# Mutations in a minibinder against a BON domain-containing protein

The starting design was a helical, 94-residue minibinder set against a BON domain-containing protein from Gemmataceae.

Target sequence: MLHTPTGPVHVLPAHAAEPESTALLLAADIRLRHRGLLRELCIEVRDGGAVLHGHAVSYYGKQMALHEARRIGIAVVANRIVVDH

Starting design: SELAEEILKEFEEIIAYYRKRGNEFVATIAEGLKEIVEKVAEKDPEKALKNFEEHLAGVERSDVDEEDKEEAIAVAKKAIKLMKKYIEEEKAKQ

Here is the predicted structure of the unmutated complex.
């Protein structure tokens, strides 16, 4: 598998004209990279950071969404993703 | 329960250890394992164990750096061992 680049990731946030549009693109990207783990992912933008919402297949999926958001520099203040049973 | 609280404290120490060293992947995995202990372990210990095993399998399939993967595997295996011990001790109380 390919390793992550060592430098900053510019591909997604560098082109943001509006925070909510960027959040939609990032959520879609995370879902695509982790197919089978997340049924729904929404990133709610707030002044002090972001709140994650959605549905995950497992607690692992919930944590991978958090990891991916943190990896790209999103300050997650709450992870409200619901784990489906 | 007192045993669940001991497990939670151990995971708090694991999280702090990895976060201090800048290993955010392993710290985030450990946070997830801790959440399962908080929300699931006492109500449904077998489900908690299944969720820990799902973490192990997920980490094994992940694309992260091999050193981070090995560390996260070790943390997930520790969670599994602790949860099996919890289950056995709860059975002994009947």
């Amino acid at each position: 598998m390919l390793h992550t680049p060592t430098g900053p990731v510019h591909v997604l946030p560098a082109h943001a004209a509006e925070p909510e549009s960027t959040a939609l693109l990032l959520a879609a990207d995370i879902r695509l990279r982790h197919r089978g783990l997340l049924r729904e992912l929404c990133i709610e933008v707030r002044d002090g950071g972001a709140v994650l919402h959605g549905h995950a297949v497992s607690y692992y999926g919930k944590q991978m969404a958090l990891h991916e958001a943190r990896r790209i520099g999103i300050a997650v203040v709450a992870n409200r993703i619901v784990v489906d049973h | 329960s007192e045993l669940a609280e001991e497990i939670l404290k151990e995971f708090e120490e694991i999280i702090a250890y990895y976060r201090k060293r800048g290993n955010e992947f392993v710290a985030t995995i450990a946070e997830g394992l801790k959440e399962i202990v908080e929300k699931v372990a006492e109500k449904d210990p077998e489900k908690a164990l299944k969720n820990f095993e799902e973490h192990l399998a997920g980490v094994e399939r992940s694309d992260v750096d091999e050193e981070d993967k090995e560390e996260a595997i070790a943390v997930a295996k520790k969670a599994i061992k602790l949860m099996k011990k919890y289950i056995e001790e709860e059975k002994a109380k009947q």

All structures and effects on binding described here were predicted by a model, and none was measured at the bench.

The binder's second and third helices lay against a mostly helical site. Binder E35, I36, V40 and H55 surrounded target Y59, while binder I29, H55 and the G58 backbone met target Y60. Binder F25 covered target M64 and H67, and binder T28 rested against target L66 and H67, hydrogen-bonding to target R70 and, through the backbone, Q63.

Binder E31 and E35 formed salt bridges with target R70 and K62, respectively, although binder R19 and K39 brought positive charge near the same residues. Binder K47 hydrogen-bonded to target H85. Each step mutated the parent sequence, meaning the best design up to that point.

## Step 1: V37T/K47L/N51H

Per the model, V37T/K47L/N51H probably boosted affinity for the target. In helix 3, H51 packed against target Y59, which the asparagine had only grazed, while L47 gave up the hydrogen bond to target H85. Position 37 made no lasting contact either way. Elsewhere, binder V59 settled against target Y60, binder V40 eased off target Y59, and binder T28 lost its hydrogen bond to target R70. The histidine ring may have driven the gain, but it was not tested alone. This variant became the parent sequence.

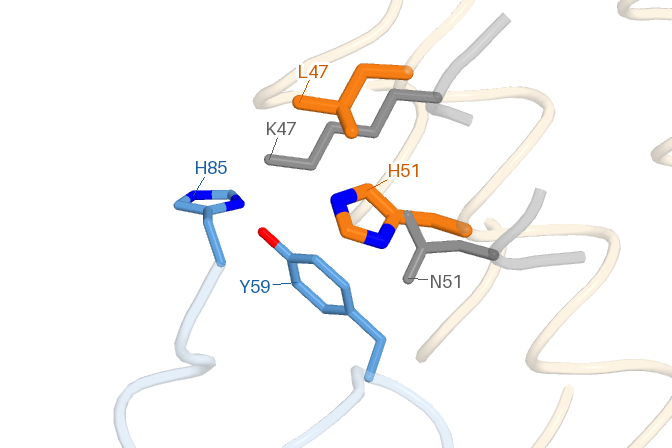
N51H and K47L beside target Y59 and H85, with old side chains in gray, new ones in orange and target residues in blue. These views use one predicted model apiece and draw its polar contacts as dashes; the text counts only contacts that most of the models share.

## Step 2: E31R/E35Y/K39R

The binder with E31R/E35Y/K39R was predicted to be a far weaker hit than the parent sequence. It could not be placed reliably on the target. E35 had lain against target Y59 and paired with target K62, so the loss of acidic side chains facing a basic surface was a plausible cause.

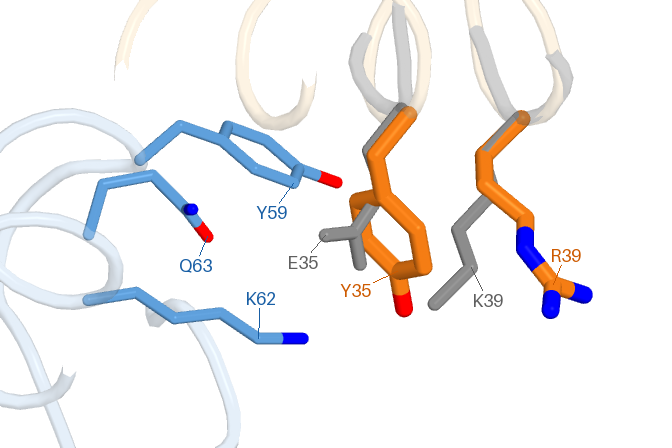
E35Y and K39R overlaid on the parent pose, near target Y59, K62 and Q63.

## Step 3: F25Y/I29L/G32A

The F25Y/I29L/G32A variant's modelled affinity appeared far lower than that of the parent sequence, and no dependable complex emerged. I29 had fitted against target Y60 and Q63, with G32 just reaching the latter. A differently branched side chain or an added methyl group may have crowded this patch.

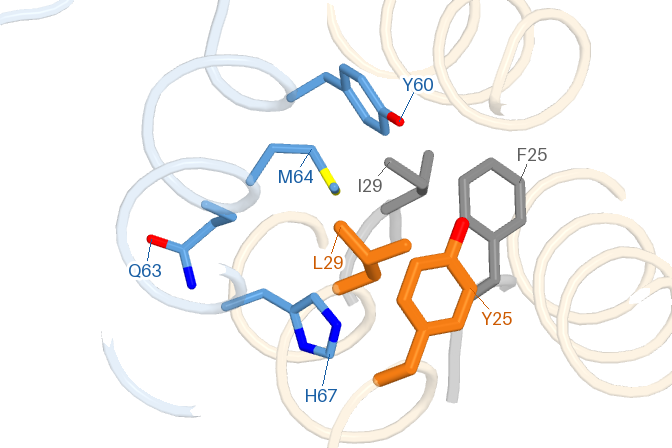
I29L and F25Y with target Y60, Q63, M64 and H67.

## Step 4: E24K/V40L/E54L

Predicted binding after E24K/V40L/E54L was far worse than that of the parent sequence. The original residues had only brushed target H67, Y59 and S58, respectively, so their contacts did not explain why the binder's placement became uncertain.

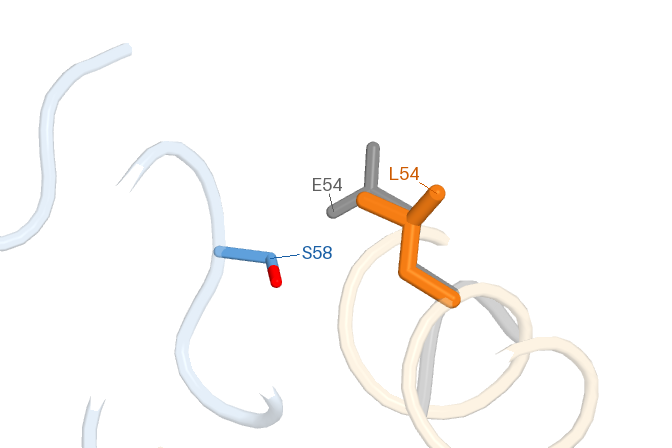
E54L overlaid on the parent pose, beside target S58.

## Step 5: I29L/H55K

According to the model, I29L/H55K probably lowered affinity sharply, leaving no trustworthy pose. H55 had packed against target Y59 and Y60 and hydrogen-bonded to the Y60 backbone. A charged lysine may have suited these rings poorly, although I29L, shared with step 3, could also have been responsible.

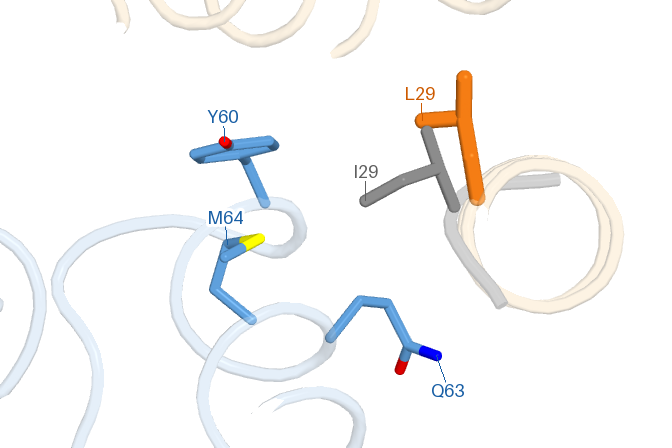
I29L overlaid on the parent pose, near target Y60, Q63 and M64.

## Step 6: E35K/I36E

The binder carrying E35K/I36E was a much weaker computed hit than the parent sequence, with no well-defined docking. Both mutations were chemically suspect: E35K turned the salt-bridge partner of target K62 into a like charge, and I36E put an acid where a hydrophobic side chain had met target Y59.

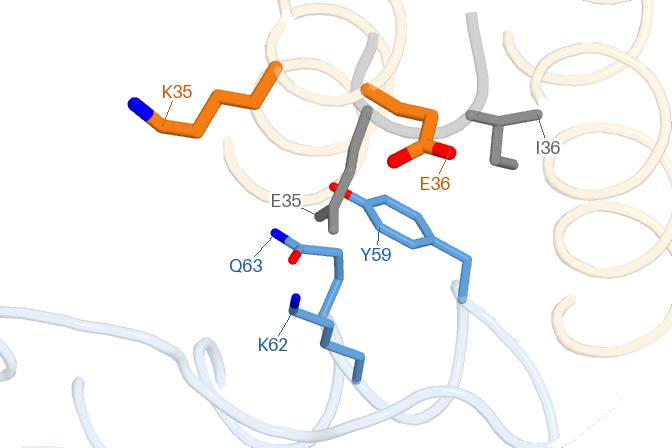
E35K and I36E with target Y59, K62 and Q63.

## Step 7: F25S/S62H

Compared with the parent sequence, F25S/S62H seemingly had far lower predicted affinity. Its position on the target was unresolved. Serine was presumably too small and polar to replace the ring over target M64 and H67, though the loop mutation near target Y60 may have contributed.

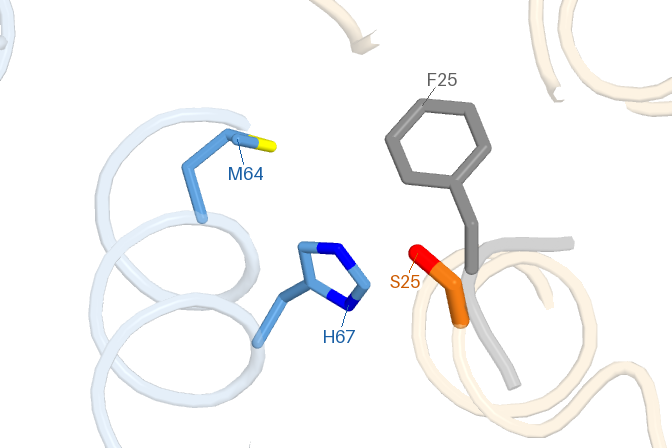
F25S overlaid on the parent pose, beside target M64 and H67.

## Step 8: E5Q/F25W/K39Q

Modelled binding after E5Q/F25W/K39Q was worse than that of the parent sequence. W25 still covered target M64 and H67, and binder I29 now reached M64 too. Q39 removed a like charge near target K62 and grazed target Y59, while position 5 stayed out of contact. These contacts offered no clear reason for the decline.

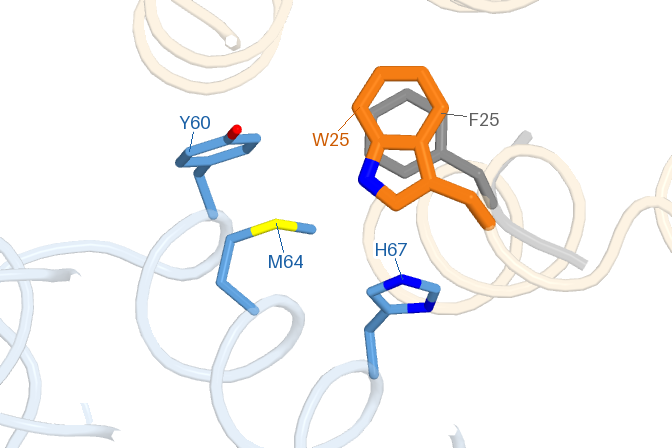
F25W with target Y60, M64 and H67.

## Step 9: F25T/T28S

Per the model, F25T/T28S probably reduced affinity greatly, and no reliable arrangement was found. T28 had nestled among target Q63, L66 and H67, next to the binder's F25. Shrinking both side chains likely stripped away much of the packing at this end of the site.

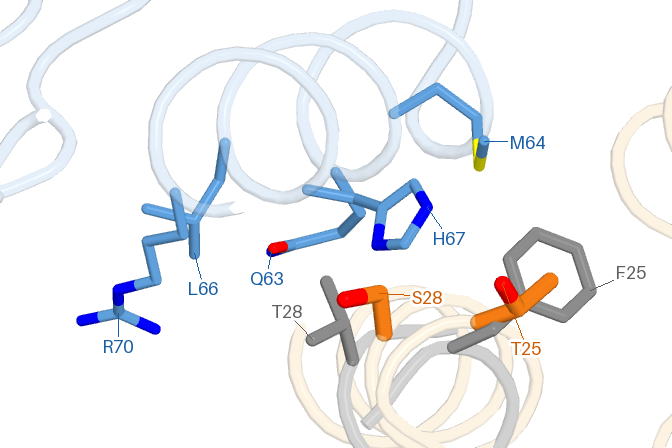
T28S and F25T with target Q63, M64, L66, H67 and R70.

## Step 10: H51L/S62K

The binder with H51L/S62K was expected to be a far weaker hit than the parent sequence, and its pose was uncertain. H51L removed the ring that had met target Y59 since step 1, while S62K added charge near target Y60. Either could have done the damage.

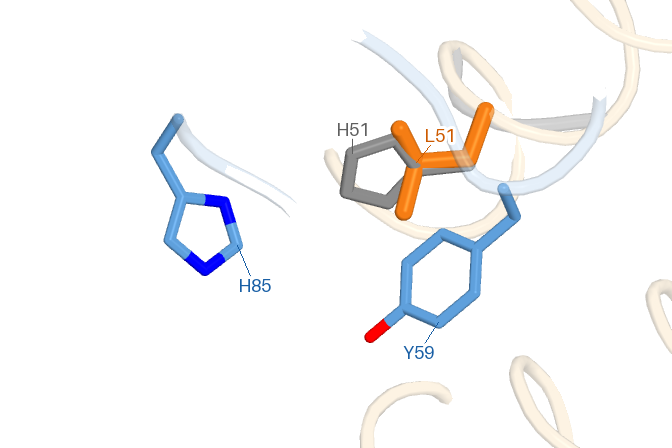
H51L overlaid on the parent pose, near target Y59 and H85.

## Step 11: E54I/G58K

The E54I/G58K variant's computed affinity seemed far below that of the parent sequence, with no convincing fit. Binder E54 and G58 had lightly touched target S58 and Y60, respectively. Glycine lets a helix approach its partner closely, so there may have been no room for lysine.

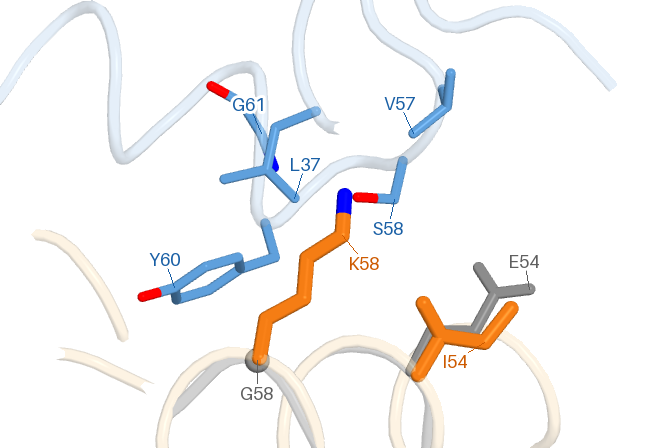
E54I and G58K overlaid on the parent pose, near target L37, V57, S58, Y60 and G61.

## Step 12: F25Y/K39H

Predicted binding after F25Y/K39H was on par with that of the parent sequence, which was retained. Y25 kept the packing against target M64 and H67 and added a hydrogen bond to target Y60. H39 made no lasting contact, removing the like charge near target K62. Tyrosine's apparent acceptance here pointed to I29L or G32A as the liability in step 3.

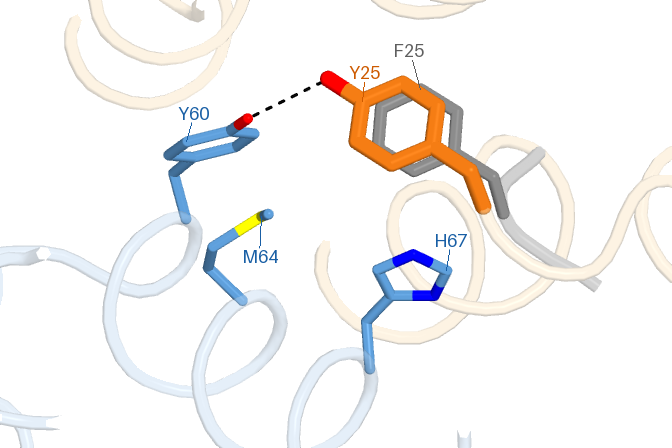
F25Y with target Y60, M64 and H67.

## Step 13: F25L/T28W

The model indicated that F25L/T28W probably cut affinity severely. The binder lacked a credible pose. Tryptophan may have been too bulky for the space T28 had occupied against target Q63, L66 and H67, and the aromatic ring at binder position 25 was lost as well.

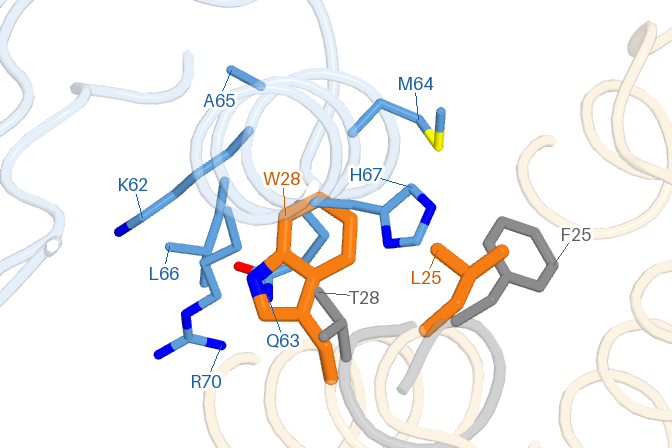
T28W and F25L overlaid on the parent pose, near target residues including Q63, M64, L66 and H67.

## Step 14: L47F/S62L

The binder bearing L47F/S62L was a far weaker predicted hit than the parent sequence and could not be docked with confidence. L47 had only skimmed target H85, and S62 target Y60. Such marginal contacts left the size of the loss unexplained.

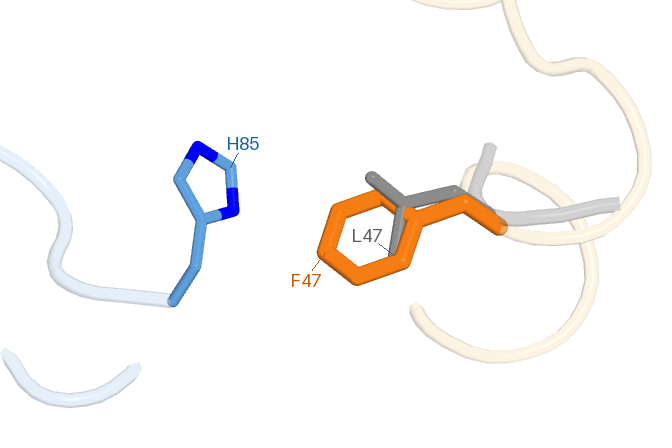
L47F overlaid on the parent pose, beside target H85.

## Step 15: F25L/E31Y

Seemingly, the F25L/E31Y variant's modelled affinity was much lower than that of the parent sequence. No clear binding geometry remained. Leucine may have covered target M64 and H67 less well, or tyrosine may have fitted poorly where E31 had brushed target Q63 and L66.

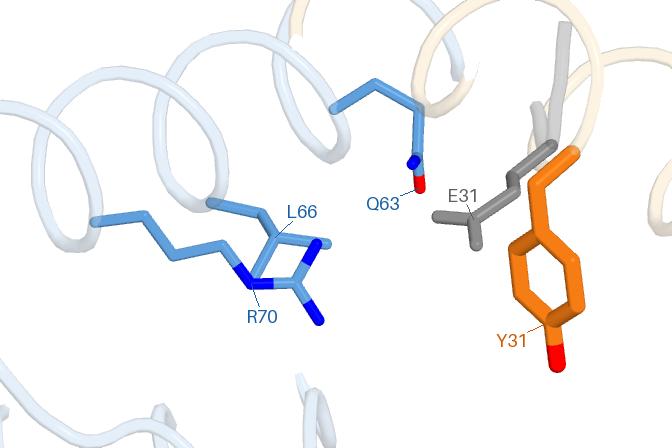
E31Y overlaid on the parent pose, near target Q63, L66 and R70.

## Step 16: E31R/K39R/V40I

Computed binding after E31R/K39R/V40I was far worse than that of the parent sequence, again without a dependable pose. The arginines from step 2 recurred with binder E35 intact, suggesting that they were themselves unwelcome near target R70 and K62. An effect of V40I, beside target Y59, could not be excluded.

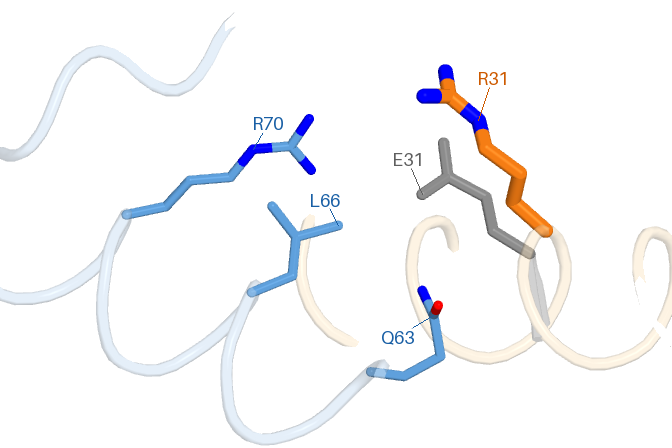
E31R overlaid on the parent pose, near target Q63, L66 and R70.

## Step 17: F25V/L47E/V59G

Per the model, F25V/L47E/V59G probably lowered affinity. V25 held on to target H67 but lost M64, binder G59 scarcely reached target Y60, and E47 made no stable contact. New packing of binder I29 and V64 against target M64, and of binder S62 against target Y60, apparently did not compensate.

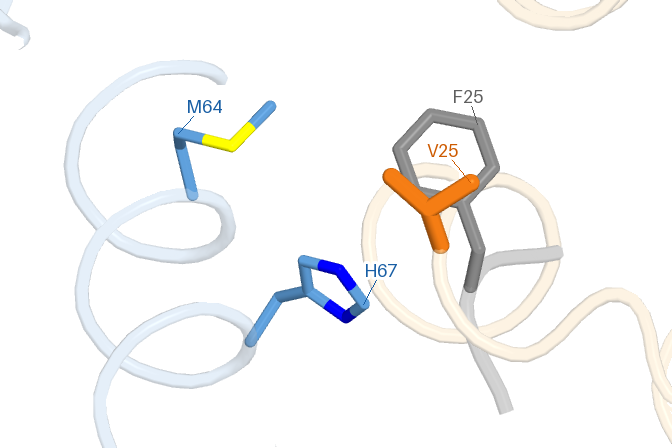
F25V with target M64 and H67.

## Step 18: H55M/E90M

The binder with H55M/E90M was predicted to be a stronger hit than the parent sequence. M55 gave up histidine's hydrogen bond to the target backbone but still packed against target Y59 and Y60, and binder T28 regained its hydrogen bond to target R70. Position 90, in helix 4, stayed off the interface. A flexible, nonpolar fit against the tyrosines was thus the likelier explanation, although neither mutation was isolated. Both were carried into the new parent sequence.

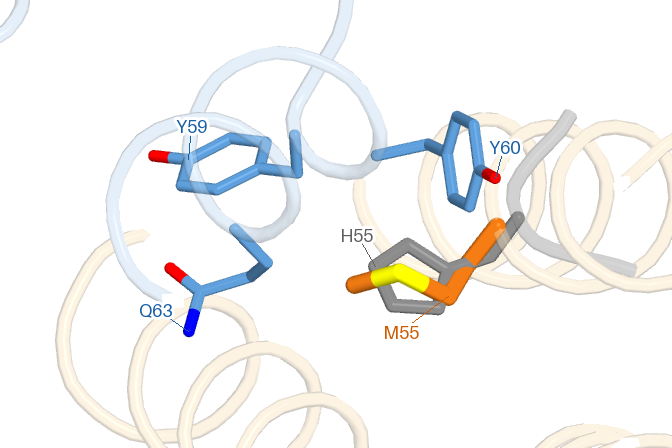
H55M with target Y59, Y60 and Q63.

## Step 19: E13G/D63K

The E13G/D63K variant's predicted affinity appeared about the same as that of the parent sequence, which was kept. Consistent with this, neither binder position 13, in helix 1, nor 63, in a loop, engaged the target steadily before or after mutation.

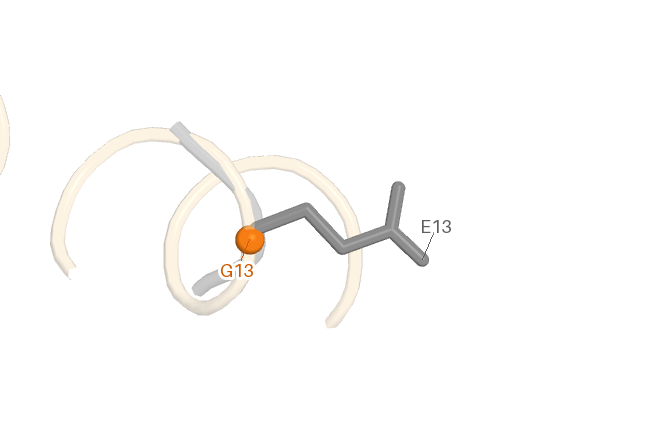
E13G, with no target residue close enough to be drawn.

## The final design and what the target favored

The best design came from step 18 and carried V37T/K47L/N51H/H55M/E90M. It was predicted to bind far better than the starting design, and its interface was modelled with confidence.

Final design: SELAEEILKEFEEIIAYYRKRGNEFVATIAEGLKEITEKVAEKDPELALKHFEEMLAGVERSDVDEEDKEEAIAVAKKAIKLMKKYIEEMKAKQ

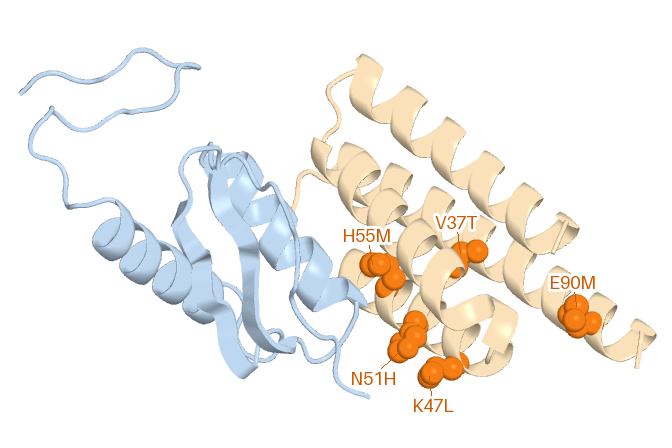
The final complex, with the target in pale blue, the binder in pale orange and side chains that differ from the start as orange spheres.

The predictions favored close, largely nonpolar packing around target Y59 and Y60. Binder I36, H51 and M55 served the first tyrosine, and I29, M55 and V59 the second, with G58 near enough for a backbone hydrogen bond. Over target M64 and H67, phenylalanine or tyrosine at binder position 25 fared best, alongside a compact threonine at 28. Glutamates at binder positions 31 and 35 complemented target R70 and K62, forming salt bridges in the final design.

The predictions disfavored variants that replaced those glutamates with basic or aromatic residues, put charge at binder positions 36, 55 or 58, resized T28, or placed tryptophan or a nonaromatic residue at 25. Variants carrying I29L or a replacement for binder S62 also fared poorly. Because the mutations always came in groups, these preferences remained inferences about the individual positions.